# Redesigning a minibinder against a bacterial nucleotidyltransferase domain

The target is a bacterial nucleotidyltransferase domain-containing protein.

Target sequence: MATIPNKIKNIIFEFINELEKNNIPIDEIFLFGSYAKGNYTPESDIDLLIVSPIFQGDIIEDKKKIRKYILKISSYLEIIPCSRKEFQKKNPFIKEITKKGLKITPSNTTFQ

Starting binder sequence: MSKEEIIKLIEAQFEIPRYARWIAREMEGSSSKDIYDSAGYVVYVFAGNDKELAEELKKLMIALVDELMKEQKEKQ

In silico complex, binder last:
């Protein structure tokens, strides 16, 4: 299991709190990419898949809904916005992320 | 070319390579069909109803994924 640096966990926790504080509901969050695999460097992005009812399936328009929170918290955040419909379809890319990624719970500092 | 089309081209310039890197990293060992289907996730946002553009963007995405997967194997 990959050990996530505390600094990175704190950035993710702060981002989740910012979204919830601004009434952006979160159905699911997965950490994927270098931090989930354990092969990160100081230059690595923080890759998150976020499922939310506010996302409509156009990734460009959906990113606009959260861009200011990314900029406020950390520009290292790289978010895949995922609508409920797209999450239910589970195209092969989304399926791999949910299979291999670490599901995040906001109250837990250890990622599963 | 309209302003909207220009903006979409600029956005595609960043998003297509970003998703290619994600697919190459996350789908190592996946079938060619699954990789092909995954490329559509991003391509149709930019191509809309333009079938020729969609095909060209999908070809580009798949070529990038193939190159990146090859590089990943050489570094393992």
């Amino acid at each position: 299991m990959a050990t996530i640096p505390n600094k990175i966990k704190n950035i993710i926790f702060e981002f989740i709190n910012e979204l919830e504080k601004n009434n952006i509901p979160i159905d699911e969050i997965f950490l994927f990419g270098s931090y989930a695999k354990g092969n990160y460097t100081p230059e690595s992005d923080i890759d998150l898949l976020i499922v939310s009812p506010i996302f409509q399936g156009d990734i460009i328009e959906d990113k606009k809904k959260i861009r200011k929170y990314i900029l406020k918290i950390s520009s290292y955040l790289e978010i895949i916005p995922c609508s409920r419909k797209e999450f239910q379809k589970k195209n092969p890319f989304i399926k791999e992320i949910t299979k291999k990624g670490l599901k995040i719970t906001p109250s837990n500092t250890t990622f599963q | 070319m309209s302003k909207e089309e220009i903006i979409k081209l600029i956005e595609a310039q960043f998003e297509i390579p970003r998703y290619a890197r994600w697919i190459a990293r996350e789908m190592e060992g996946s079938s060619s069909k699954d990789i092909y289907d995954s490329a559509g996730y991003v391509v149709y946002v930019f191509a809309g109803n333009d079938k020729e553009l969609a095909e060209e963007l999908k070809k580009l995405m798949i070529a990038l994924v193939d190159e990146l997967m090859k590089e990943q194997k050489e570094k393992q």

Every structure and binding outcome here comes from computation, not from measurement.

## Mutant 1: R18L

In a word, the prediction for R18L is worse. In the parent, the best design so far, Arg18 on helix 1 lies against the target's Glu78 and forms a salt bridge with it, despite the like charge of the target's Lys63 nearby. Leucine is shorter and uncharged, and only grazes those residues. Losing the salt bridge probably costs more than relieving the repulsion saves, and Arg18 stays.

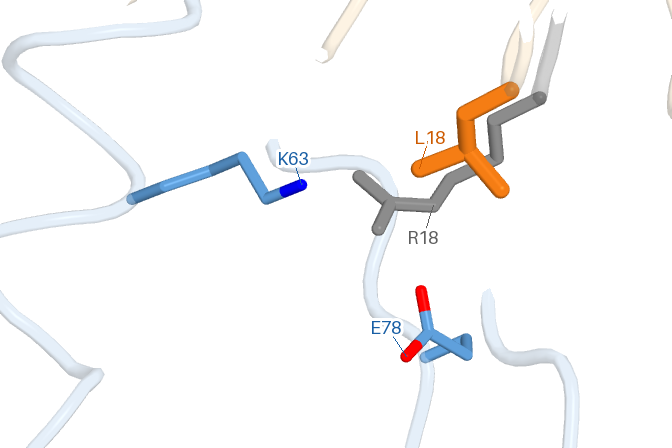
R18L beside the target's Lys63 and Glu78, with the old side chain in gray, the new one in orange and target residues in blue. In every panel, a dashed line is a polar contact in that particular model; the text counts only contacts that most of the models share.

## Mutant 2: R18H

With R18H, the binder is expected to bind less tightly. Its placement on the target is uncertain, so the new contacts cannot be read. Histidine is shorter than arginine and mostly uncharged at neutral pH. Together with the leucine result, this suggests that pairing with the target's Glu78 takes reach and positive charge. The parent is kept.

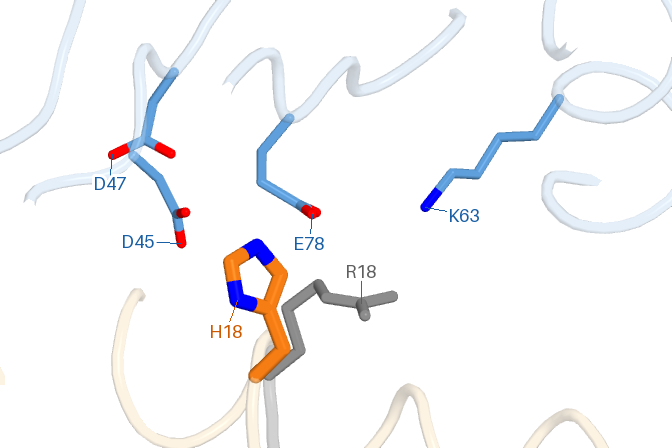
R18H with the target's Asp45, Asp47, Lys63 and Glu78.

## Mutant 3: E11L/Y19R/R25E/E26K

With E11L/Y19R/R25E/E26K, the modelled association seems to deteriorate sharply, and no reliable binding geometry emerges. In the parent, Glu11 touches the target's Ile60, while Tyr19 covers a hydrophobic target patch made of Ile59, Ile80 and Phe93. The binder's Arg25 and Glu26 form salt bridges with the target's Asp47 and Lys37, respectively.

In that arrangement, the replacements would put a charge on the greasy patch and turn those attractions into repulsions. Either could hurt, but the blame cannot be divided, and the whole set is dropped.

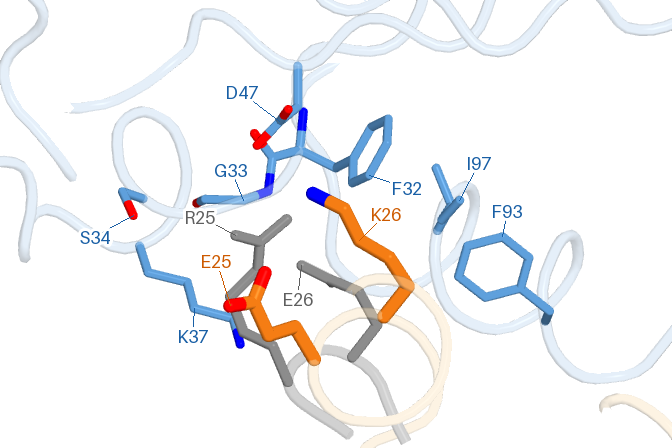
E26K and R25E laid onto the parent's pose, near target residues including Phe32, Lys37, Asp47 and Phe93.

## Mutant 4: W22L

After W22L, the binder is predicted to hold the target about as tightly as the parent does. Trp22, on helix 1, spreads across the target's Phe32, Asp47, Glu78, Ile80 and Phe93, and hydrogen-bonds to Asp47. Leucine keeps only Ile80 and Phe93, while the binder's Arg18 gains a hydrogen bond to the backbone of the target's Ile79. Nonpolar cover may be the main job here, or the new bond may offset the losses. With no clear gain, Trp22 remains.

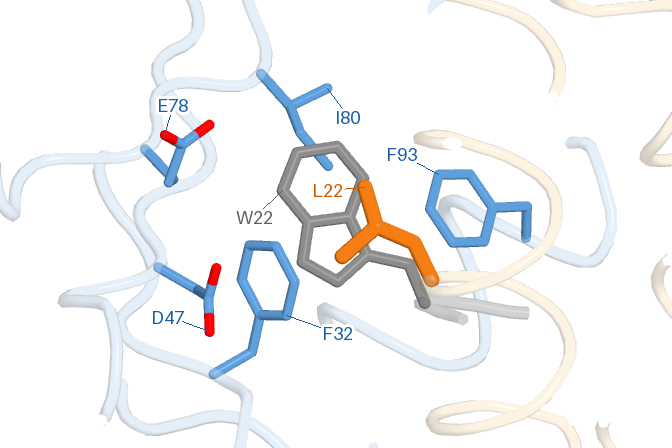
W22L among the target's Phe32, Asp47, Glu78, Ile80 and Phe93.

## Mutant 5: W22L/E26Q/Y41I/E56K

The computed verdict on W22L/E26Q/Y41I/E56K: probably a worse binder. The mutant cannot be placed with confidence. In the parent, Glu26 pairs with the target's Lys37 and hydrogen-bonds to the backbone of its Gly33. The binder's Tyr41, on helix 2, rests on the target's Glu86, and its Glu56, on helix 3, makes no lasting contact.

Since W22L alone is tolerated, the lost charge at position 26 and the lost ring at 41 are plausible suspects, though neither is tested separately. None of these replacements is kept.

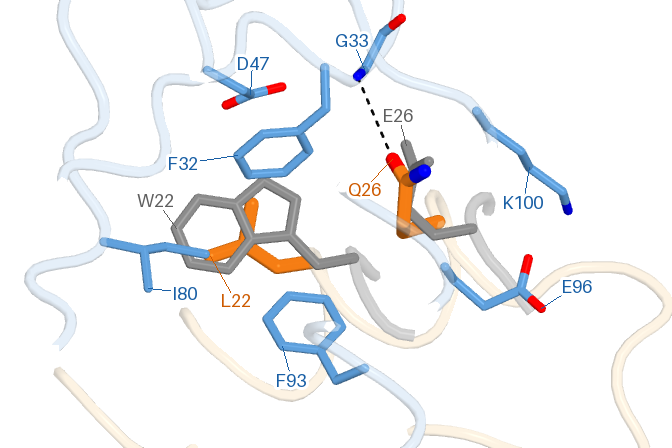
E26Q and W22L with target residues including Phe32, Gly33, Asp47, Ile80 and Phe93.

## Mutant 6: E11Y

With E11Y, the modelled binder appears to bind just as tightly. Glutamate and tyrosine both lean on the target's Ile60 from helix 1, and the aromatic ring finds no additional partner. Extra bulk seems to buy little here, so Glu11 stays.

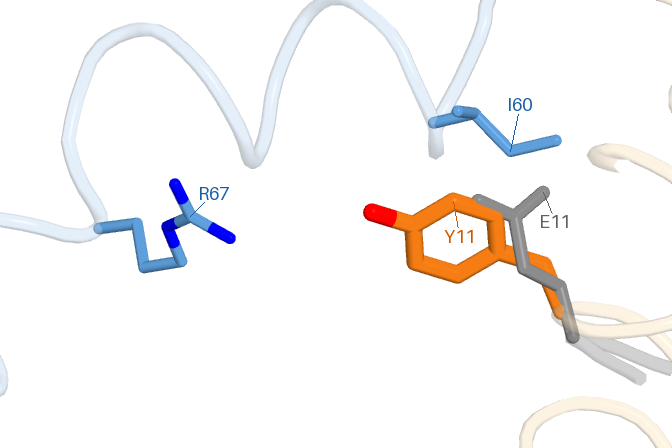
E11Y near the target's Ile60 and Arg67.

## Mutant 7: I23M

If I had to sum up the prediction for I23M in a word, it would be better. Both side chains reach from helix 1 to the target's Phe93. Elsewhere, the binder's Tyr41 picks up the target's Ile80, while its Glu15 loses a salt bridge to the target's Lys63 and its Met27 leaves the target's Glu96.

These shifts do not clearly explain the gain. One possibility is that a flexible, unbranched chain fits against the aromatic ring more easily than isoleucine does. This mutant becomes the parent.

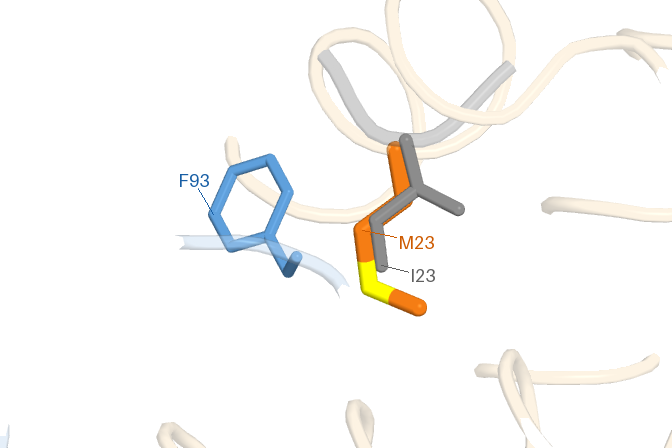
I23M next to the target's Phe93.

## Mutant 8: W22L/E26F/D37S/V45R

With W22L/E26F/D37S/V45R, the binder is expected to bind far less tightly, and its position becomes uncertain. A phenylalanine side chain cannot make the hydrogen bond that the binder's Glu26 forms with the backbone of the target's Gly33. On helix 2, the parent's Asp37 only brushes the target's Asn91, and Val45 sits against the target's Asp58. Arginine might seem a good match for that aspartate, but any benefit is hidden in the combined result. The set is discarded.

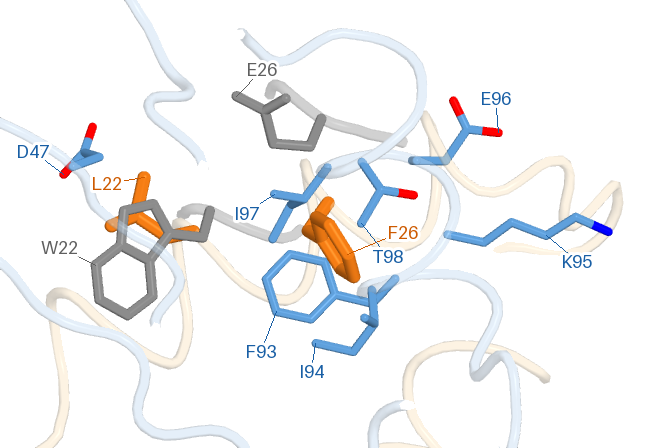
W22L and E26F laid onto the parent's pose, with target residues including Asp47, Phe93, Glu96 and Ile97.

## Mutant 9: W22L/D34Y/Y41R/V45L

With W22L/D34Y/Y41R/V45L, the predicted association weakens greatly, leaving no trustworthy structure to inspect. In the current parent, Tyr41 nestles among the target's Ile59, Ile80, Glu86 and Ile94 and hydrogen-bonds to the backbone of its Pro81. Arginine may be unwelcome in such a largely nonpolar site. The bulkier replacements for the binder's Asp34 and Val45 could also crowd the target's Pro92 and Asp58. The parent is unchanged.

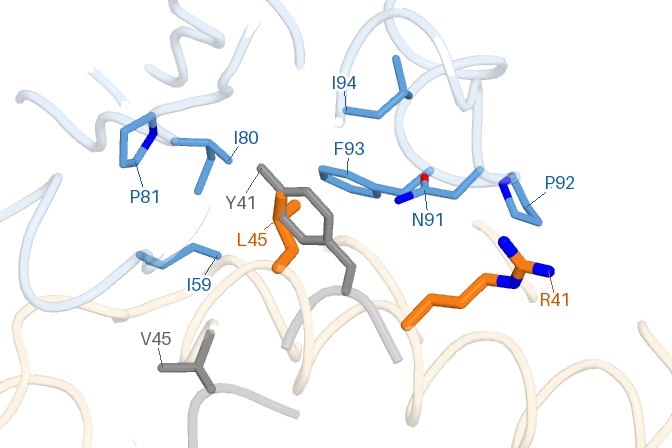
Y41R and V45L with target residues including Ile59, Ile80, Pro81 and Ile94.

## Mutant 10: K8R

After K8R, the binder's computed grip is about the same as the parent's. Lys8, early in helix 1, forms a salt bridge with the target's Asp58. Arginine keeps it, pairs with the target's Glu61 as well and lies against its Ile60. The binder's Glu15 also regains its bridge to the target's Lys63. Salt bridges at a protein surface compete with water, which may be why these additions matter so little. K8R is not adopted here.

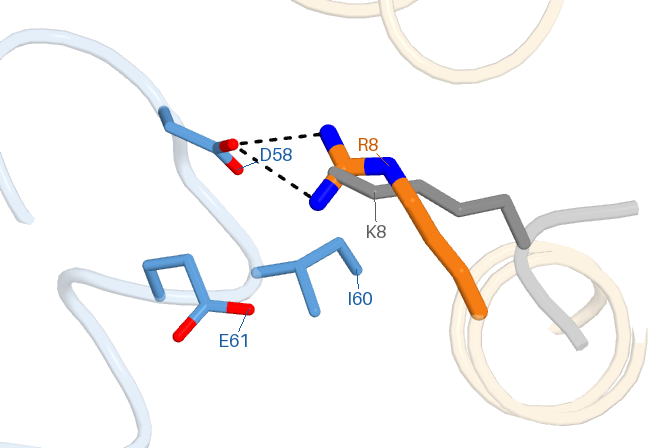
K8R with the target's Asp58, Ile60 and Glu61.

## Mutant 11: W22R

The prediction labels W22R as probably a worse binder. Arginine retains tryptophan's contacts with the target's Phe32, Ile80 and Phe93, and forms salt bridges with its Asp47 and Glu78. The binder's Glu11 and Glu15 gain bridges too, but its Glu26 loses a backbone hydrogen bond to the target's Lys100, and its Tyr41 leaves the target's Ile80.

Because leucine is tolerated here and arginine is not, a likely explanation is that shielding a charge from water costs more than the new pairings repay. Trp22 stays.

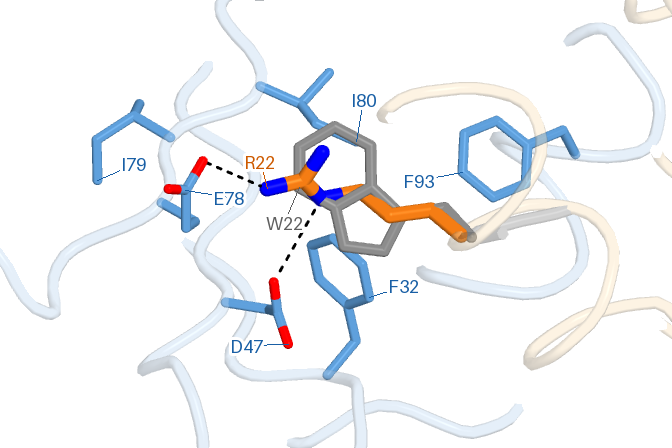
W22R among the target's Phe32, Asp47, Glu78, Ile79, Ile80 and Phe93.

## Mutant 12: V45Q

With V45Q, the binder appears to bind just as tightly in the prediction. Valine touches the target's Asp58, whereas the longer glutamine reaches its Gly57 and Ile59. Helix 1 gains contacts with the target's Lys37, Lys63 and Glu78, but the binder's Glu26 slips off the target's Phe93, and its Tyr41 off the target's Ile59 and Ile80. Gains and losses may simply cancel, and the parent stands.

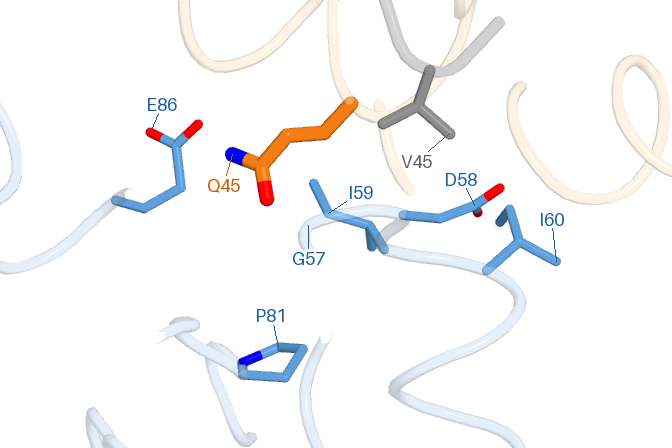
V45Q with target residues including Gly57, Asp58, Ile59 and Glu86.

## Mutant 13: Q72L

One word covers the predicted effect of Q72L: neutral. Position 72 is on the binder's helix 3, and neither glutamine nor leucine makes a persistent contact with the target, which fits the result. Gln72 is retained.

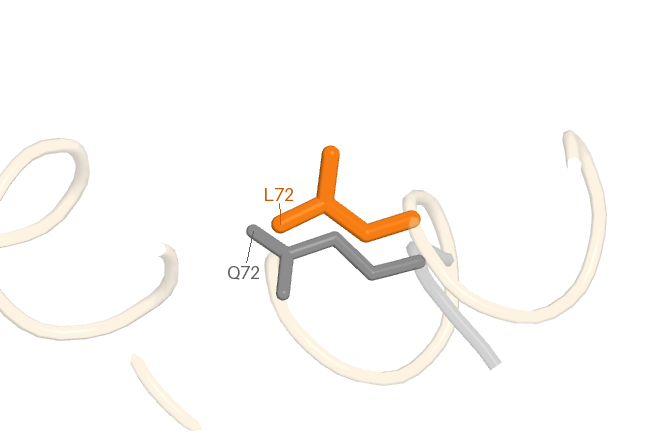
Q72L, with no target residue close enough to be drawn.

## Mutant 14: K8R/D37E/V45Q/F46L

With K8R/D37E/V45Q/F46L, the binder is expected to bind far more tightly. Its Arg8 keeps the salt bridge to the target's Asp58 and adds contact with Ile60 beside it. On helix 2, Glu37 rests on the target's Pro92, where aspartate only skimmed the neighbouring Asn91. The binder's Gln45 again trades the target's Asp58 for Gly57 and Ile59, now with a hydrogen bond between its own backbone and that of Ile59. The binder's Leu46 meets the target's Ile59 and Ile60, whereas phenylalanine met only Ile60.

Elsewhere, the binder's Glu15 engages the target's Ile59 and Lys63, and its Tyr41 gives up the target's Ile59 and Ile80 for Asn91. K8R and V45Q are each neutral alone, so the gain presumably needs D37E, F46L or some cooperation within the set. Perhaps the smaller leucine lets helix 2 settle close enough for the backbone bond, but no mutant isolates that. All four replacements enter the new parent.

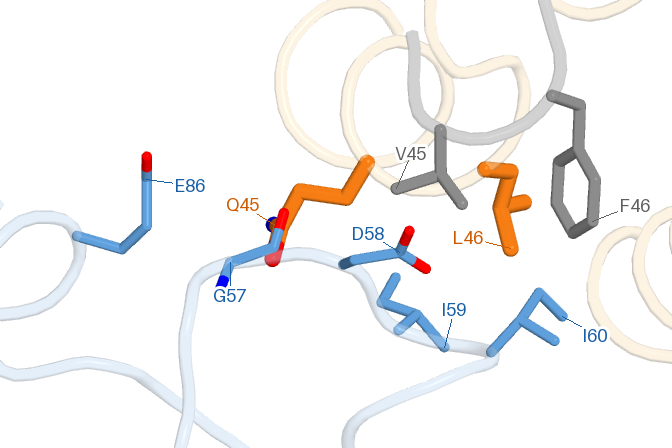
V45Q and F46L with the target's Gly57, Asp58, Ile59, Ile60 and Glu86.

## Mutant 15: K59D

With K59D, the computed association seems to improve. The binder's position 59 lies on helix 3 and has no stable target contact before or after. Elsewhere, the binder's Glu11 gains a salt bridge to the target's Lys64, and its Arg18 and Gln45 settle against the target's Glu78 and Glu86, respectively. Its Glu15 and Tyr41 lose some packing.

The charge reversal might act through overall electrostatics or the binder's own fold, but the contacts do not establish a cause. K59D is carried forward.

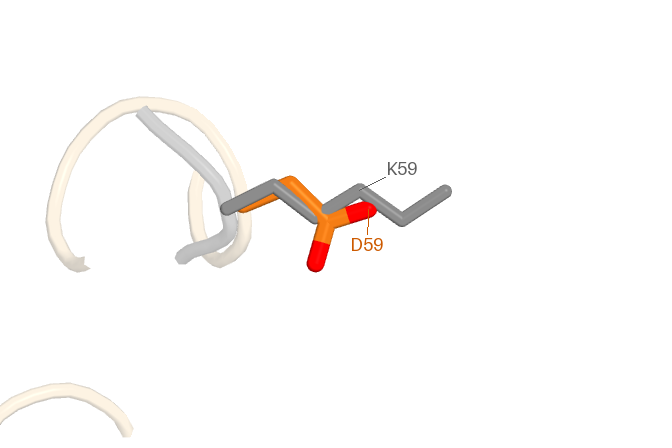
K59D, with no target residue near enough to appear.

## Mutant 16: M23Q

After M23Q, the binder is predicted to hold on about as tightly as the parent does. Glutamine lies against the target's Phe93 as methionine does, although the binder's Tyr19 loses touch with that ring. The two side chains are similar in length and flexibility, which suggests that shape matters more than hydrophobicity here. Met23 stays.

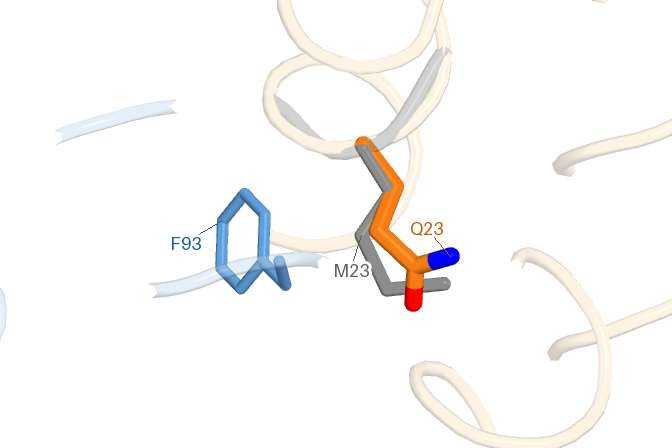
M23Q next to the target's Phe93.

## Mutant 17: E11K/Y19F/E26R/E37L

The computed call on E11K/Y19F/E26R/E37L: probably a much worse binder. The complex is too uncertain to show new contacts. The parent's Glu11 and Glu26 pair with the target's Lys64 and Lys37, so both reversals would bring positive charges together. The binder's Tyr19 also loses its hydroxyl, and its Glu37, against the target's Pro92, turns nonpolar.

Every mutant that replaces the binder's Glu26 fares poorly, though always with other replacements alongside. This set is dropped too.

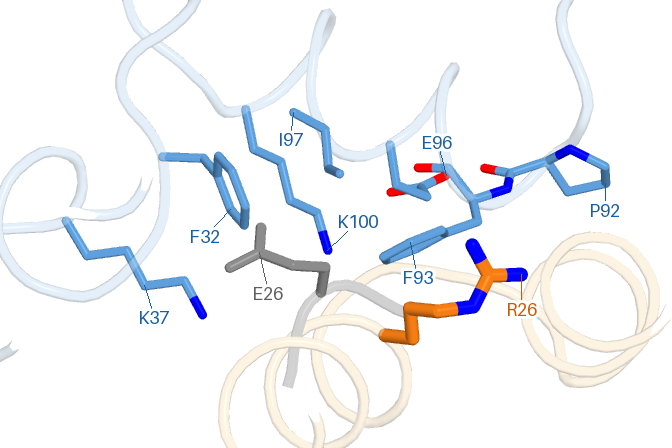
E26R laid onto the parent's pose, with target residues including Phe32, Lys37, Phe93 and Lys100.

## Mutant 18: L46N

With L46N, the modelled binder appears to bind far less tightly. Leu46 sits against the target's Ile59, while asparagine makes only glancing contact with the adjacent Asp58 and Ile60. The backbone hydrogen bond between the binder's Gln45 and the target's Ile59 disappears, and the binder's Arg18 and Val42 lose their packing against the target's Glu78 and Phe93, respectively.

This single replacement suggests that position 46 is a hydrophobic anchor supporting the contacts around it. Leu46 is kept.

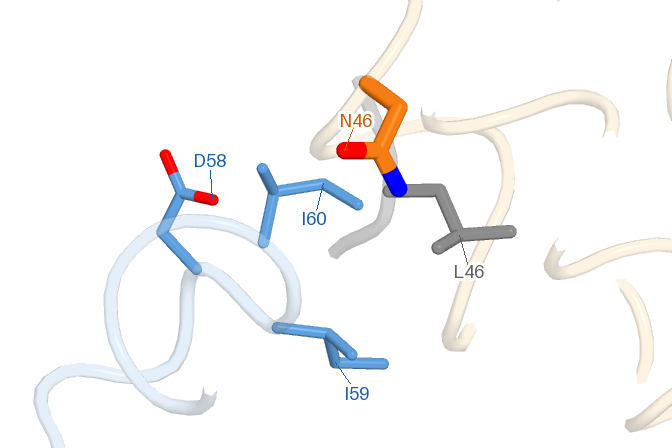
L46N with the target's Asp58, Ile59 and Ile60.

## Mutant 19: W22R/S38V/V42K/L46W

Put briefly, the prediction for W22R/S38V/V42K/L46W is far worse. The binder's Arg22 forms salt bridges with the target's Asp45 and Asp47, but this replacement is already unfavorable alone. Its Val38 lies along the target's Asn91, Pro92 and Phe93, yet lacks serine's hydrogen bond to the Phe93 backbone. Its Lys42 exchanges valine's contact with that phenylalanine for a salt bridge to the target's Glu86.

The binder's Trp46 leaves the target's Ile59 and hardly reaches Ile60, and the backbone bond at the binder's Gln45 is lost again. Tryptophan may be too bulky, though its share of the damage is unknown. The parent is retained.

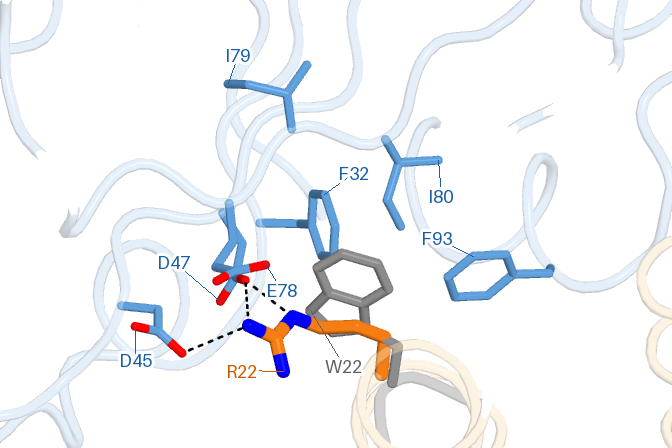
W22R with target residues including Phe32, Asp45, Asp47, Glu78 and Phe93.

## The final design

The best design is mutant 15, which carries K8R/I23M/D37E/V45Q/F46L/K59D. It is predicted to bind far better than the starting binder, with a confidently modelled interface.

Final binder sequence: MSKEEIIRLIEAQFEIPRYARWMAREMEGSSSKDIYESAGYVVYQLAGNDKELAEELKDLMIALVDELMKEQKEKQ

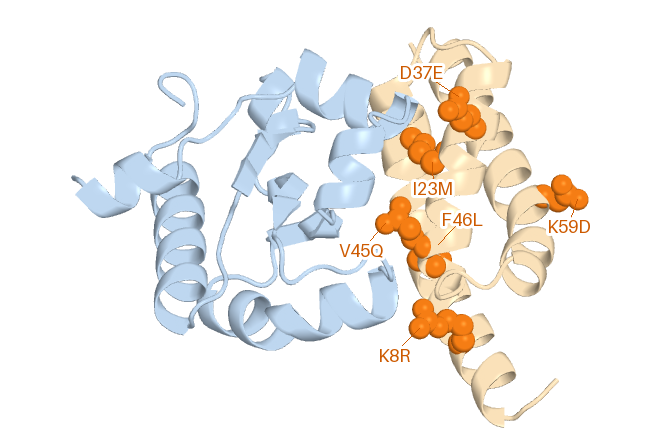
The whole final complex, with the target in pale blue, the binder in pale orange and side chains that differ from the start as orange spheres.

## What this target wants from a binder

The predictions favor well-fitted nonpolar cover over the target's Ile59, Ile60, Ile80 and Phe93. On the binder's helix 2, that means a medium-sized hydrophobic side chain such as Leu46, beside Gln45 and its backbone bond to the target's Ile59. The best design also keeps Ser38 and Val42 against the target's Phe93. On helix 1, it has Tyr19 over the hydrophobic patch, and the predictions favor tryptophan or leucine at 22 and a flexible methionine or glutamine at 23.

Around this core, they favor complementary charges. The clearest case is the binder's long, positive Arg18 opposite the target's Glu78. The binder's Arg25 and Glu26, facing the target's Asp47 and Lys37, also look worth keeping, though that evidence comes only from combined replacements. Binder positions 8, 11 and 72 tolerate the single replacements tried, and aspartate is favored over lysine at 59 for reasons that remain unclear.

The predictions argue against shorter, uncharged residues at binder position 18, arginine at 22, a small polar residue at 46 and sets of replacements that reverse paired charges. Extra salt bridges alone do not reliably improve predicted binding, especially when they bring a charge onto the target's hydrophobic surface.